# Shaping a nanobody against the ribosomal silencing factor RsfS

The nanobody covers a patch of RsfS, a protein from Bacillota, where β-strands are bordered by loops and helices. Aliphatic and aromatic side chains share this surface with acidic groups and exposed backbone.

Target sequence: MDTENFKNEIVEVLKEKKAKDLISIEVRDVTTLTDYFVICTGTSDRHRKSMADDVQEKAEALGMTVSMPVEGYNQSKWILIDCMDVVVNIFEKETRSRYNLEKLWSDGVLEEIRENNKEEKK

Starting nanobody: QLQLVESGGGLVQAGGSMRLSCAASGTISDYIMGWHRQAPGKQRELVARIRSGISVYDDSVKGRFTISRDNTKNTVYLQMNSLKVEDTAVYYCAAASVRSLLKPPGGADYWGQGTQVTVSS

Co-folded model of the target and the binder:
């Protein structure tokens, strides 16, 4: 599967799970670590773990390699799922602001993922 | 606790070749593996880093050094060709999680004790 198509499938899983502030950053021309960072915020420990679980299940269903162990799963403030060509980051809100990966990797190509059809009440 | 043990160092003439090995006490497939070196009186510096076949090299060693890994043997290698006197250093194996590399100031989670490489003219 093409890496961009794989990234888009992961983004759809996160949208369905109601991830907040979901973005991707294309970094293939910036670093050799991966082609894409996917970054989002979850509202609770359970929400972040559930998103991580679904990302892992989707990646495996698509036949992609997922590096194990999933980093940060137990503390759930910053869960990283390493799918090789796509690295998924699921943050608690304040932890996301502290590490500010968006700024650190700003030489990449950022895409904000629109939540256009499901504006939540609180 | 991942333990890393380097081997393969020693004395070599300039222009020669040497292969370093790093044996890990456990699974390395989830780590970004790297080699660093520290010359006398200098700070430790990155030499090479590999994650699943994607390698990054310091400019001073590009084209001369090759990092590789064998996940089934939990071993990382550094093939050093066209060695120069300035390559003389203690070489350290390192393992880093992806998060550790993404966080400032970036680093490694585990270090070996090092192996001496001495290049004589």

All structures and effects on binding described here come from computation, and none has been measured. Residues are numbered sequentially along each chain, without an antibody numbering scheme. Each candidate adds mutations to the baseline, the best nanobody so far, and is compared with it.

## 1. R51V/V56S/R99M

What happens to binding in the R51V/V56S/R99M candidate?

Result: It is predicted to go down, so the baseline stays. In the starting binder, R51 in CDR2 forms a salt bridge with target D82, R99 in CDR3 forms another with target E71, and V56 rests against target T32. The candidate cannot be placed reliably on the target. Removing both positive charges is a plausible cause, though the three mutations are not separated.

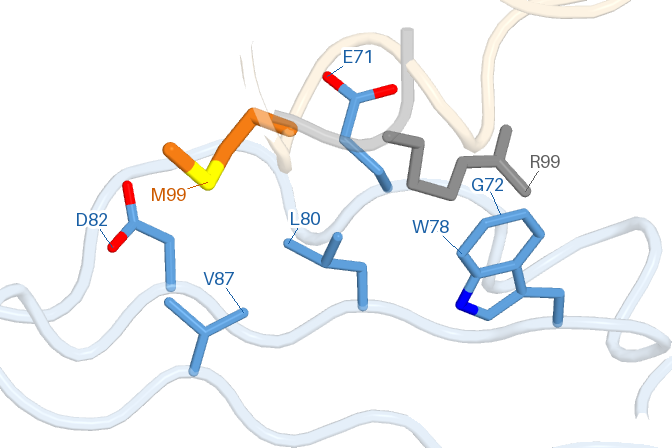
R99M is shown near target E71, W78 and L80, with the old side chain gray, the new one orange and target residues blue. Throughout, dashed lines are the polar contacts of just the one model drawn; some don't hold up in repeat predictions, and the text doesn't count them.

## 2. D30N/V98L

Could you say whether D30N/V98L is a favourable change?

Result: Yes, it is predicted to be favourable, and it becomes the baseline. In CDR3, L98 keeps valine's backbone hydrogen bond to target E71 and contact with target L80, and also reaches target D82 and V87. In CDR1, N30 holds on to target P69 but gives up target M68. The longer leucine may cover the strands better, although removing a negative charge could also help.

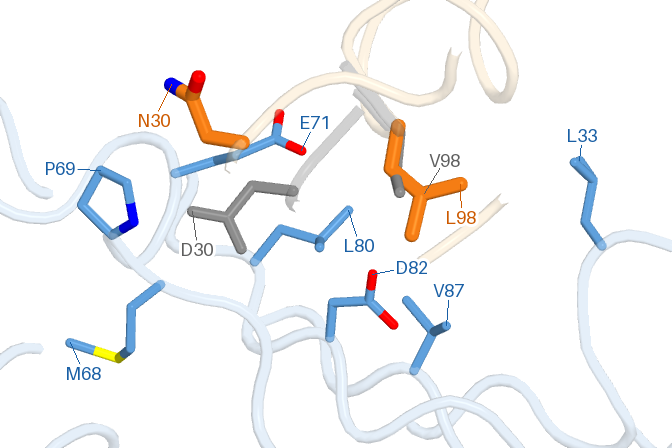
V98L and D30N are shown with target M68, P69, E71, L80, D82 and V87.

## 3. S29A

Does S29A improve binding, or is it a liability?

Result: Neither; it is predicted to be neutral and is not kept. Neither serine nor alanine at this CDR1 position makes a lasting contact with the target, which suggests that the hydroxyl is dispensable.

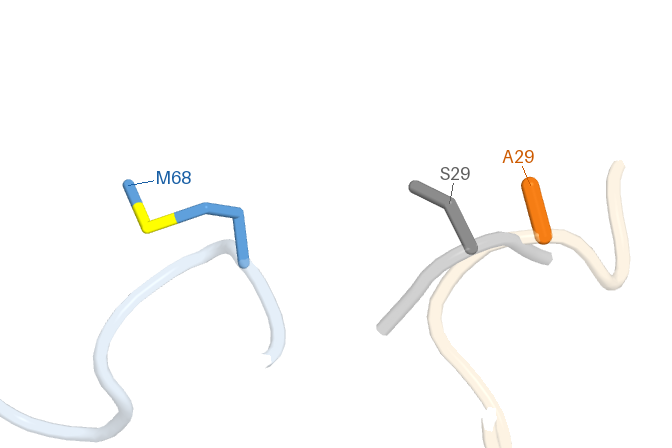
S29A is shown with target M68.

## 4. G53S/P104E

Should G53S/P104E be avoided?

Result: Yes, predicted binding drops, and the baseline stands. Binder position 53 in CDR2 has no stable target contact before or after. In CDR3, P104 lies against target L104, whereas glutamate only grazes it. Binder P105 picks up target L104 and W105, but binder L98 and R99 lose their backbone hydrogen bonds to target E71. Replacing a rigid proline with a charged residue may unsettle the loop.

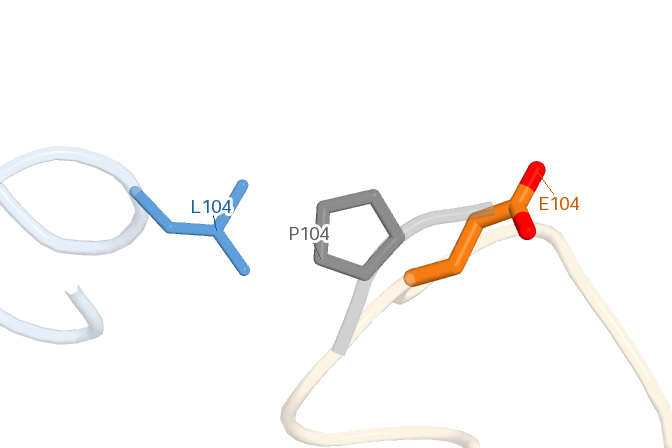
P104E is shown with target L104.

## 5. L98V/R99L

What happens to binding with L98V/R99L?

Result: It is expected to go down, and the pair is set aside. Binder V98 no longer reaches target V87. Binder L99 still touches target E71 and W78, but lacks arginine's salt bridge to the former and hydrogen bond to the latter's backbone. Both positions also lose their backbone bonds to target E71, so poorer packing and lost polar contacts may each contribute.

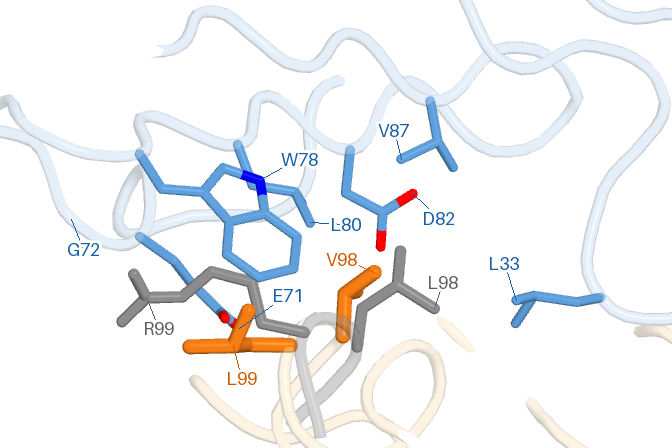
L98V and R99L are shown with target E71, W78, L80, D82 and V87.

## 6. R51L/R99A

Is R51L/R99A a favourable change for binding the target?

Result: No, it is predicted to be strongly unfavourable, and the baseline stays. Besides pairing with target D82, binder R51 hydrogen-bonds to the backbone of target L33 and M84. A leucine side chain can do neither job, and alanine cannot replace the charge that binder R99 offers target E71. No dependable model of the complex emerges.

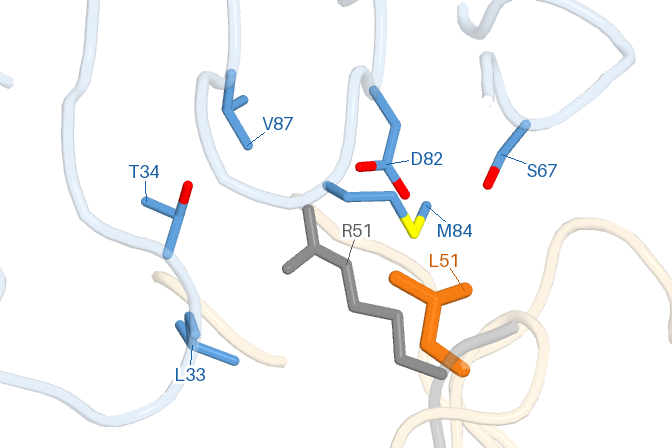
R51L is laid onto the earlier design's pose beside target L33, D82 and M84.

## 7. V56A

Does V56A help binding or hinder it?

Result: Neither; computed binding is about the same, and valine stays. Alanine at this CDR2 position still sits against target T32, so a small side chain appears to be enough.

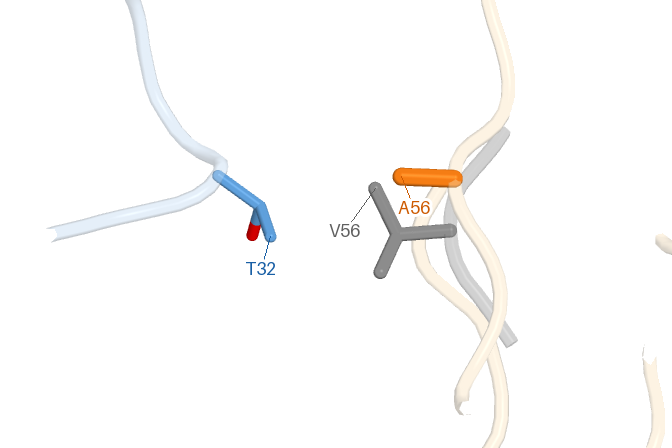
V56A is shown with target T32.

## 8. R99N/P104G

Should R99N/P104G be avoided?

Result: Yes, modelled binding drops, and neither mutation is kept. In the baseline, binder R99 stretches across target E71, W78 and L80, while binder P104 meets target L104. Asparagine is shorter and uncharged, and glycine may loosen CDR3. The candidate's placement is too uncertain to show which contacts survive.

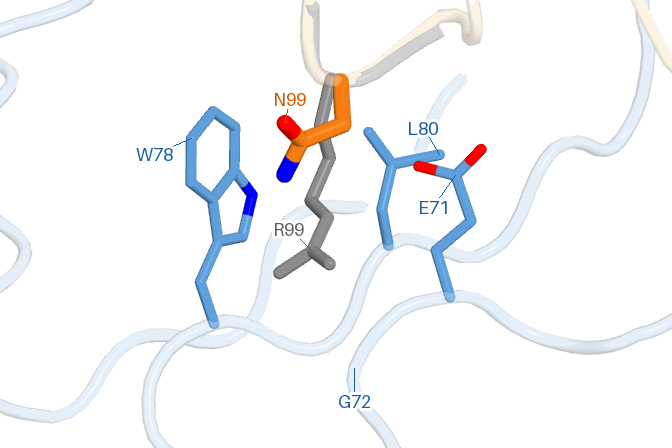
R99N is shown with target E71, G72, W78 and L80.

## 9. R51N/S97H

How does binding respond to R51N/S97H?

Result: It is predicted to fall sharply, leaving the baseline unchanged. Asparagine is polar, but it is neutral and probably too short to link target D82, L33 and M84 as binder R51 does. Binder S97 in CDR3 only brushes target E71. With no reliable bound structure, the histidine's part is unknown.

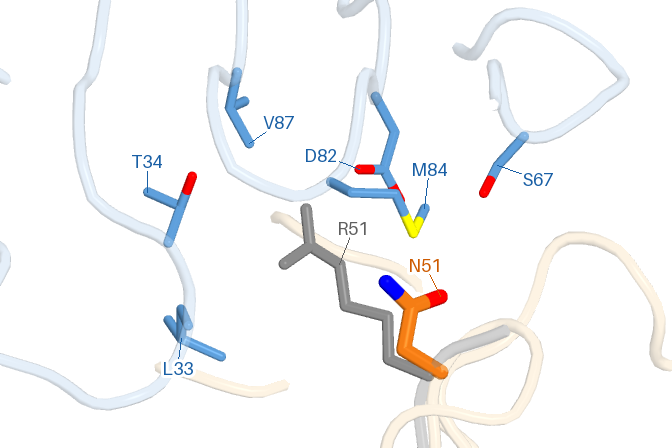
R51N is laid onto the earlier design's pose near target L33, D82 and M84.

## 10. R51L

Could you say whether R51L alone is favourable?

Result: No, it is strongly unfavourable in the prediction, and R51 stays. This single mutation is enough to leave the binder without a well-defined position on the target. Leucine could still offer nonpolar contact to target M84, so the likely loss is arginine's salt bridge to target D82 and its hydrogen bonds to the target backbone.

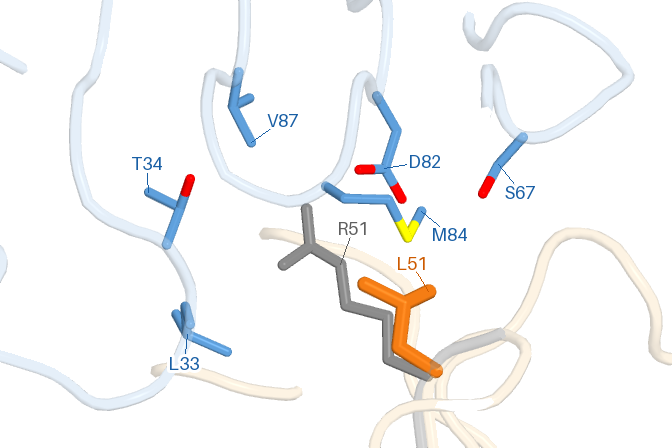
R51L alone is overlaid on the earlier design's pose with target L33, D82 and M84.

## 11. S29R

Does S29R improve binding, or is it a liability?

Result: Neither; predicted binding stays about level, and serine is retained. Even a long, positive side chain finds no steady partner on the target. Together with S29A, this suggests that binder position 29 lies outside the working interface.

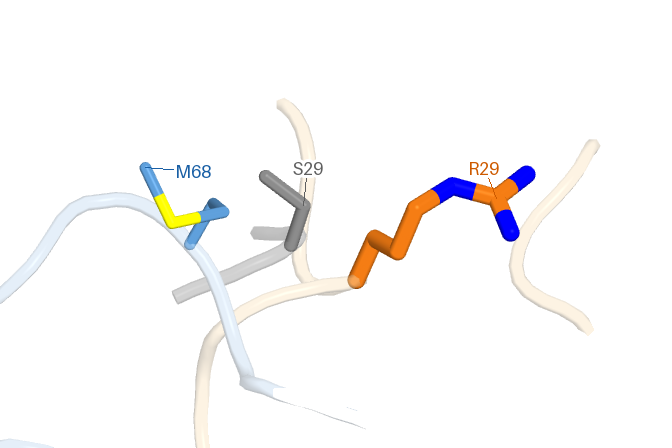
S29R is shown with target M68.

## 12. K103Y

Should K103Y be avoided?

Result: No, it greatly boosts predicted binding and becomes the baseline. Lysine at this CDR3 position touches target W78 and Y99. Tyrosine keeps both and adds target L101 and L104, probably because a broad ring suits this aromatic and aliphatic patch better than a flexible, charged chain. Elsewhere, binder S52 gains target V66 and binder P105 gains target W105. The improvement comes even though binder R99 loses its salt bridge to target E71.

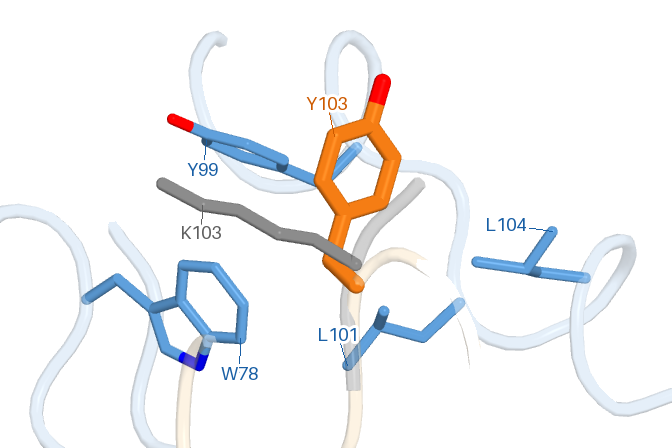
K103Y is shown with target W78, Y99, L101 and L104.

## 13. Y31F/P105G

What happens to binding in the Y31F/P105G candidate?

Result: It is predicted to go down steeply, and the baseline holds. Binder P105 in CDR3 nestles against target L104 and W105, and glycine keeps neither contact. In CDR1, F31 loses tyrosine's faint touch on target M68, and binder N30 leaves target P69. Losing proline's packing and rigidity is a plausible cause, but neither mutation is tested alone.

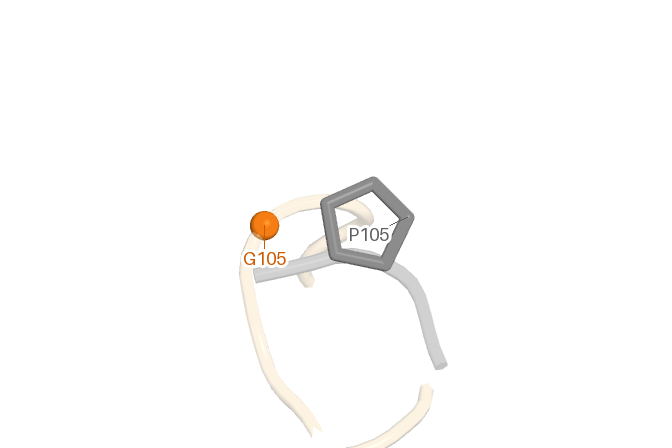
P105G is shown with the old binder laid onto the new pose and no target residue near enough to draw.

## 14. R49S/R99S

Is R49S/R99S a favourable change?

Result: No, it is computed to be unfavourable and is dropped. In CDR2, S49 loses arginine's hydrogen bond to target T32. Binder S99 still contacts target W78 and L80, and trades a hydrogen bond to the target W78 backbone for an extra one to target E71. Either shortened side chain could account for the decline.

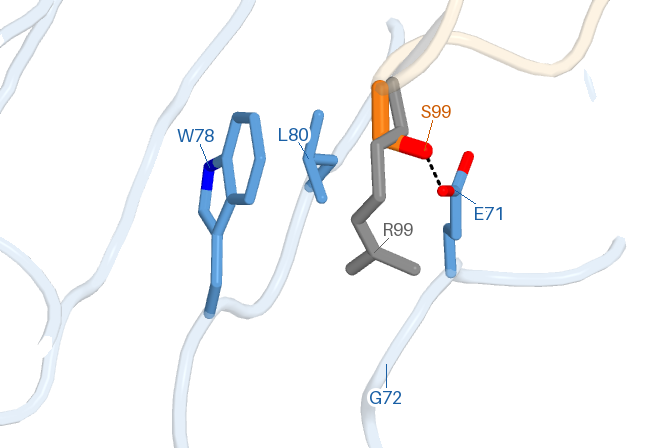
R99S is shown with target E71, G72, W78 and L80.

## 15. I32Y/R99S

Does I32Y/R99S improve binding, or is it a liability?

Result: It improves predicted binding, and both mutations enter the baseline. In CDR1, I32 only skims target L33 and M68, whereas tyrosine presses against target M68 and D82 and hydrogen-bonds to the latter. Binder S99 behaves as in the previous candidate. Binder S52 gains a hydrogen bond to the target S67 backbone, while binder R49 loses its bond to target T32. Since R99S appears in both a loss and a gain, the tyrosine's reach and hydroxyl are a plausible, though unisolated, source of the benefit.

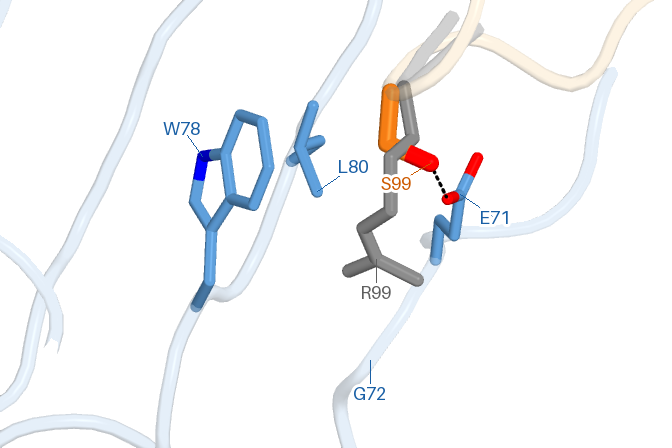
R99S is shown beside target E71, W78 and L80.

## 16. Y32I/L98V

Should Y32I/L98V be avoided?

Result: Yes, predicted binding drops heavily, so binder Y32 and L98 stay. Isoleucine gives up the contacts with target M68 and D82 and scarcely reaches target L33, and binder S52 loses its bond to target S67. Binder V98 keeps most of leucine's partners but loses target L33, which leucine touches in this baseline. Together, the larger residues seem to fill the space around target D82 better.

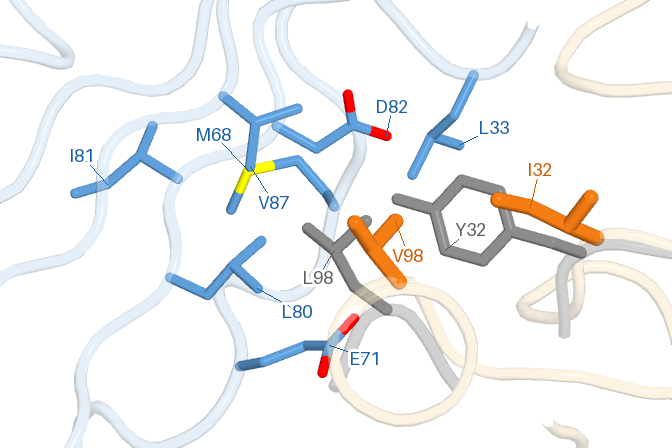
L98V and Y32I are shown with target L33, M68, L80, D82 and V87.

## 17. Y31W/S99R/L102I

What happens to binding with Y31W/S99R/L102I?

Result: It is predicted to go up, and all three mutations are carried forward. Binder W31, like tyrosine, only grazes target M68. The restored binder R99 exchanges serine's extra hydrogen bond to target E71 for one to target Y99. In CDR3, I102 keeps its contact with target F37 and backbone bond to target W105, and shifts its packing from target W78 to target L101 and W105. Binder Y103 regains target W78. A better CDR3 fit against the helices may explain the gain, but no single mutation can be credited.

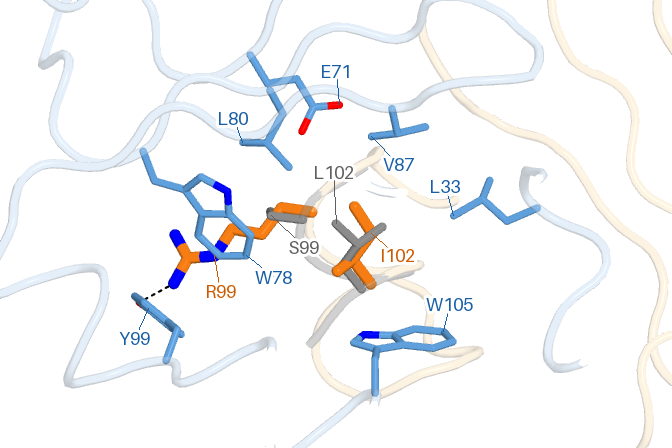
L102I and S99R are shown with target E71, W78, L80, Y99 and W105.

## 18. I54L/L98H

Could you say whether I54L/L98H is favourable?

Result: No, it is predicted to be strongly unfavourable, and the baseline stays. In CDR2, I54 leans on target M84, whereas leucine only brushes target V66. Binder H98 retains target L80, D82 and V87 but loses target L33, and binder Y32 stops packing against target D82. A polar ring may suit this largely nonpolar spot poorly, though either mutation could be responsible. Binder R99 recovers its salt bridge to target E71 without rescuing the candidate.

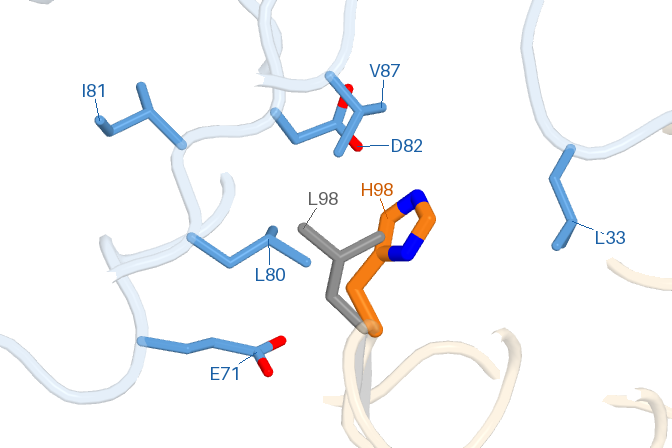
L98H is shown with target L33, E71, L80, D82 and V87.

## The final design

Candidate 17 is the best overall, with far better predicted binding than the starting nanobody. It differs from the start by D30N/Y31W/I32Y/V98L/L102I/K103Y.

Final sequence: QLQLVESGGGLVQAGGSMRLSCAASGTISNWYMGWHRQAPGKQRELVARIRSGISVYDDSVKGRFTISRDNTKNTVYLQMNSLKVEDTAVYYCAAASLRSLIYPPGGADYWGQGTQVTVSS

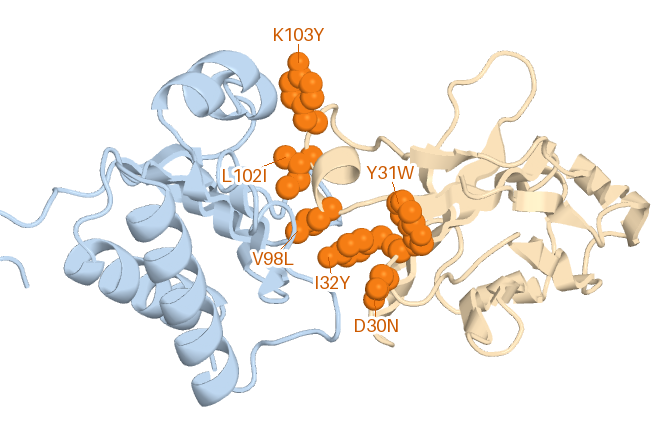
The whole final complex is shown with the target pale blue, the binder pale orange and side chains that differ from the start as orange spheres.

## What does RsfS want from a binder?

Around target D82, the predictions favour arginine at binder position 51, which supplies a salt bridge and hydrogen bonds to the target backbone. They also favour a hydrogen-bonding tyrosine at binder position 32 and a space-filling leucine at 98, although the evidence for these two comes from combined mutations.

Against target W78 and the helices, they favour a largely nonpolar CDR3 surface. Tyrosine at binder position 103 gives the clearest single gain, and binder I102 and P105 complete that surface in the final design. Arginine is a reasonable choice at binder position 99, but its salt bridge appears optional, and serine is tolerated alongside binder Y32.

Binder positions 29 and 56 accept the substitutions tried. Above all, the predictions argue against replacing binder R51. They also disfavour the combinations that swap a CDR3 proline for glycine or glutamate, or binder L98 for valine or histidine.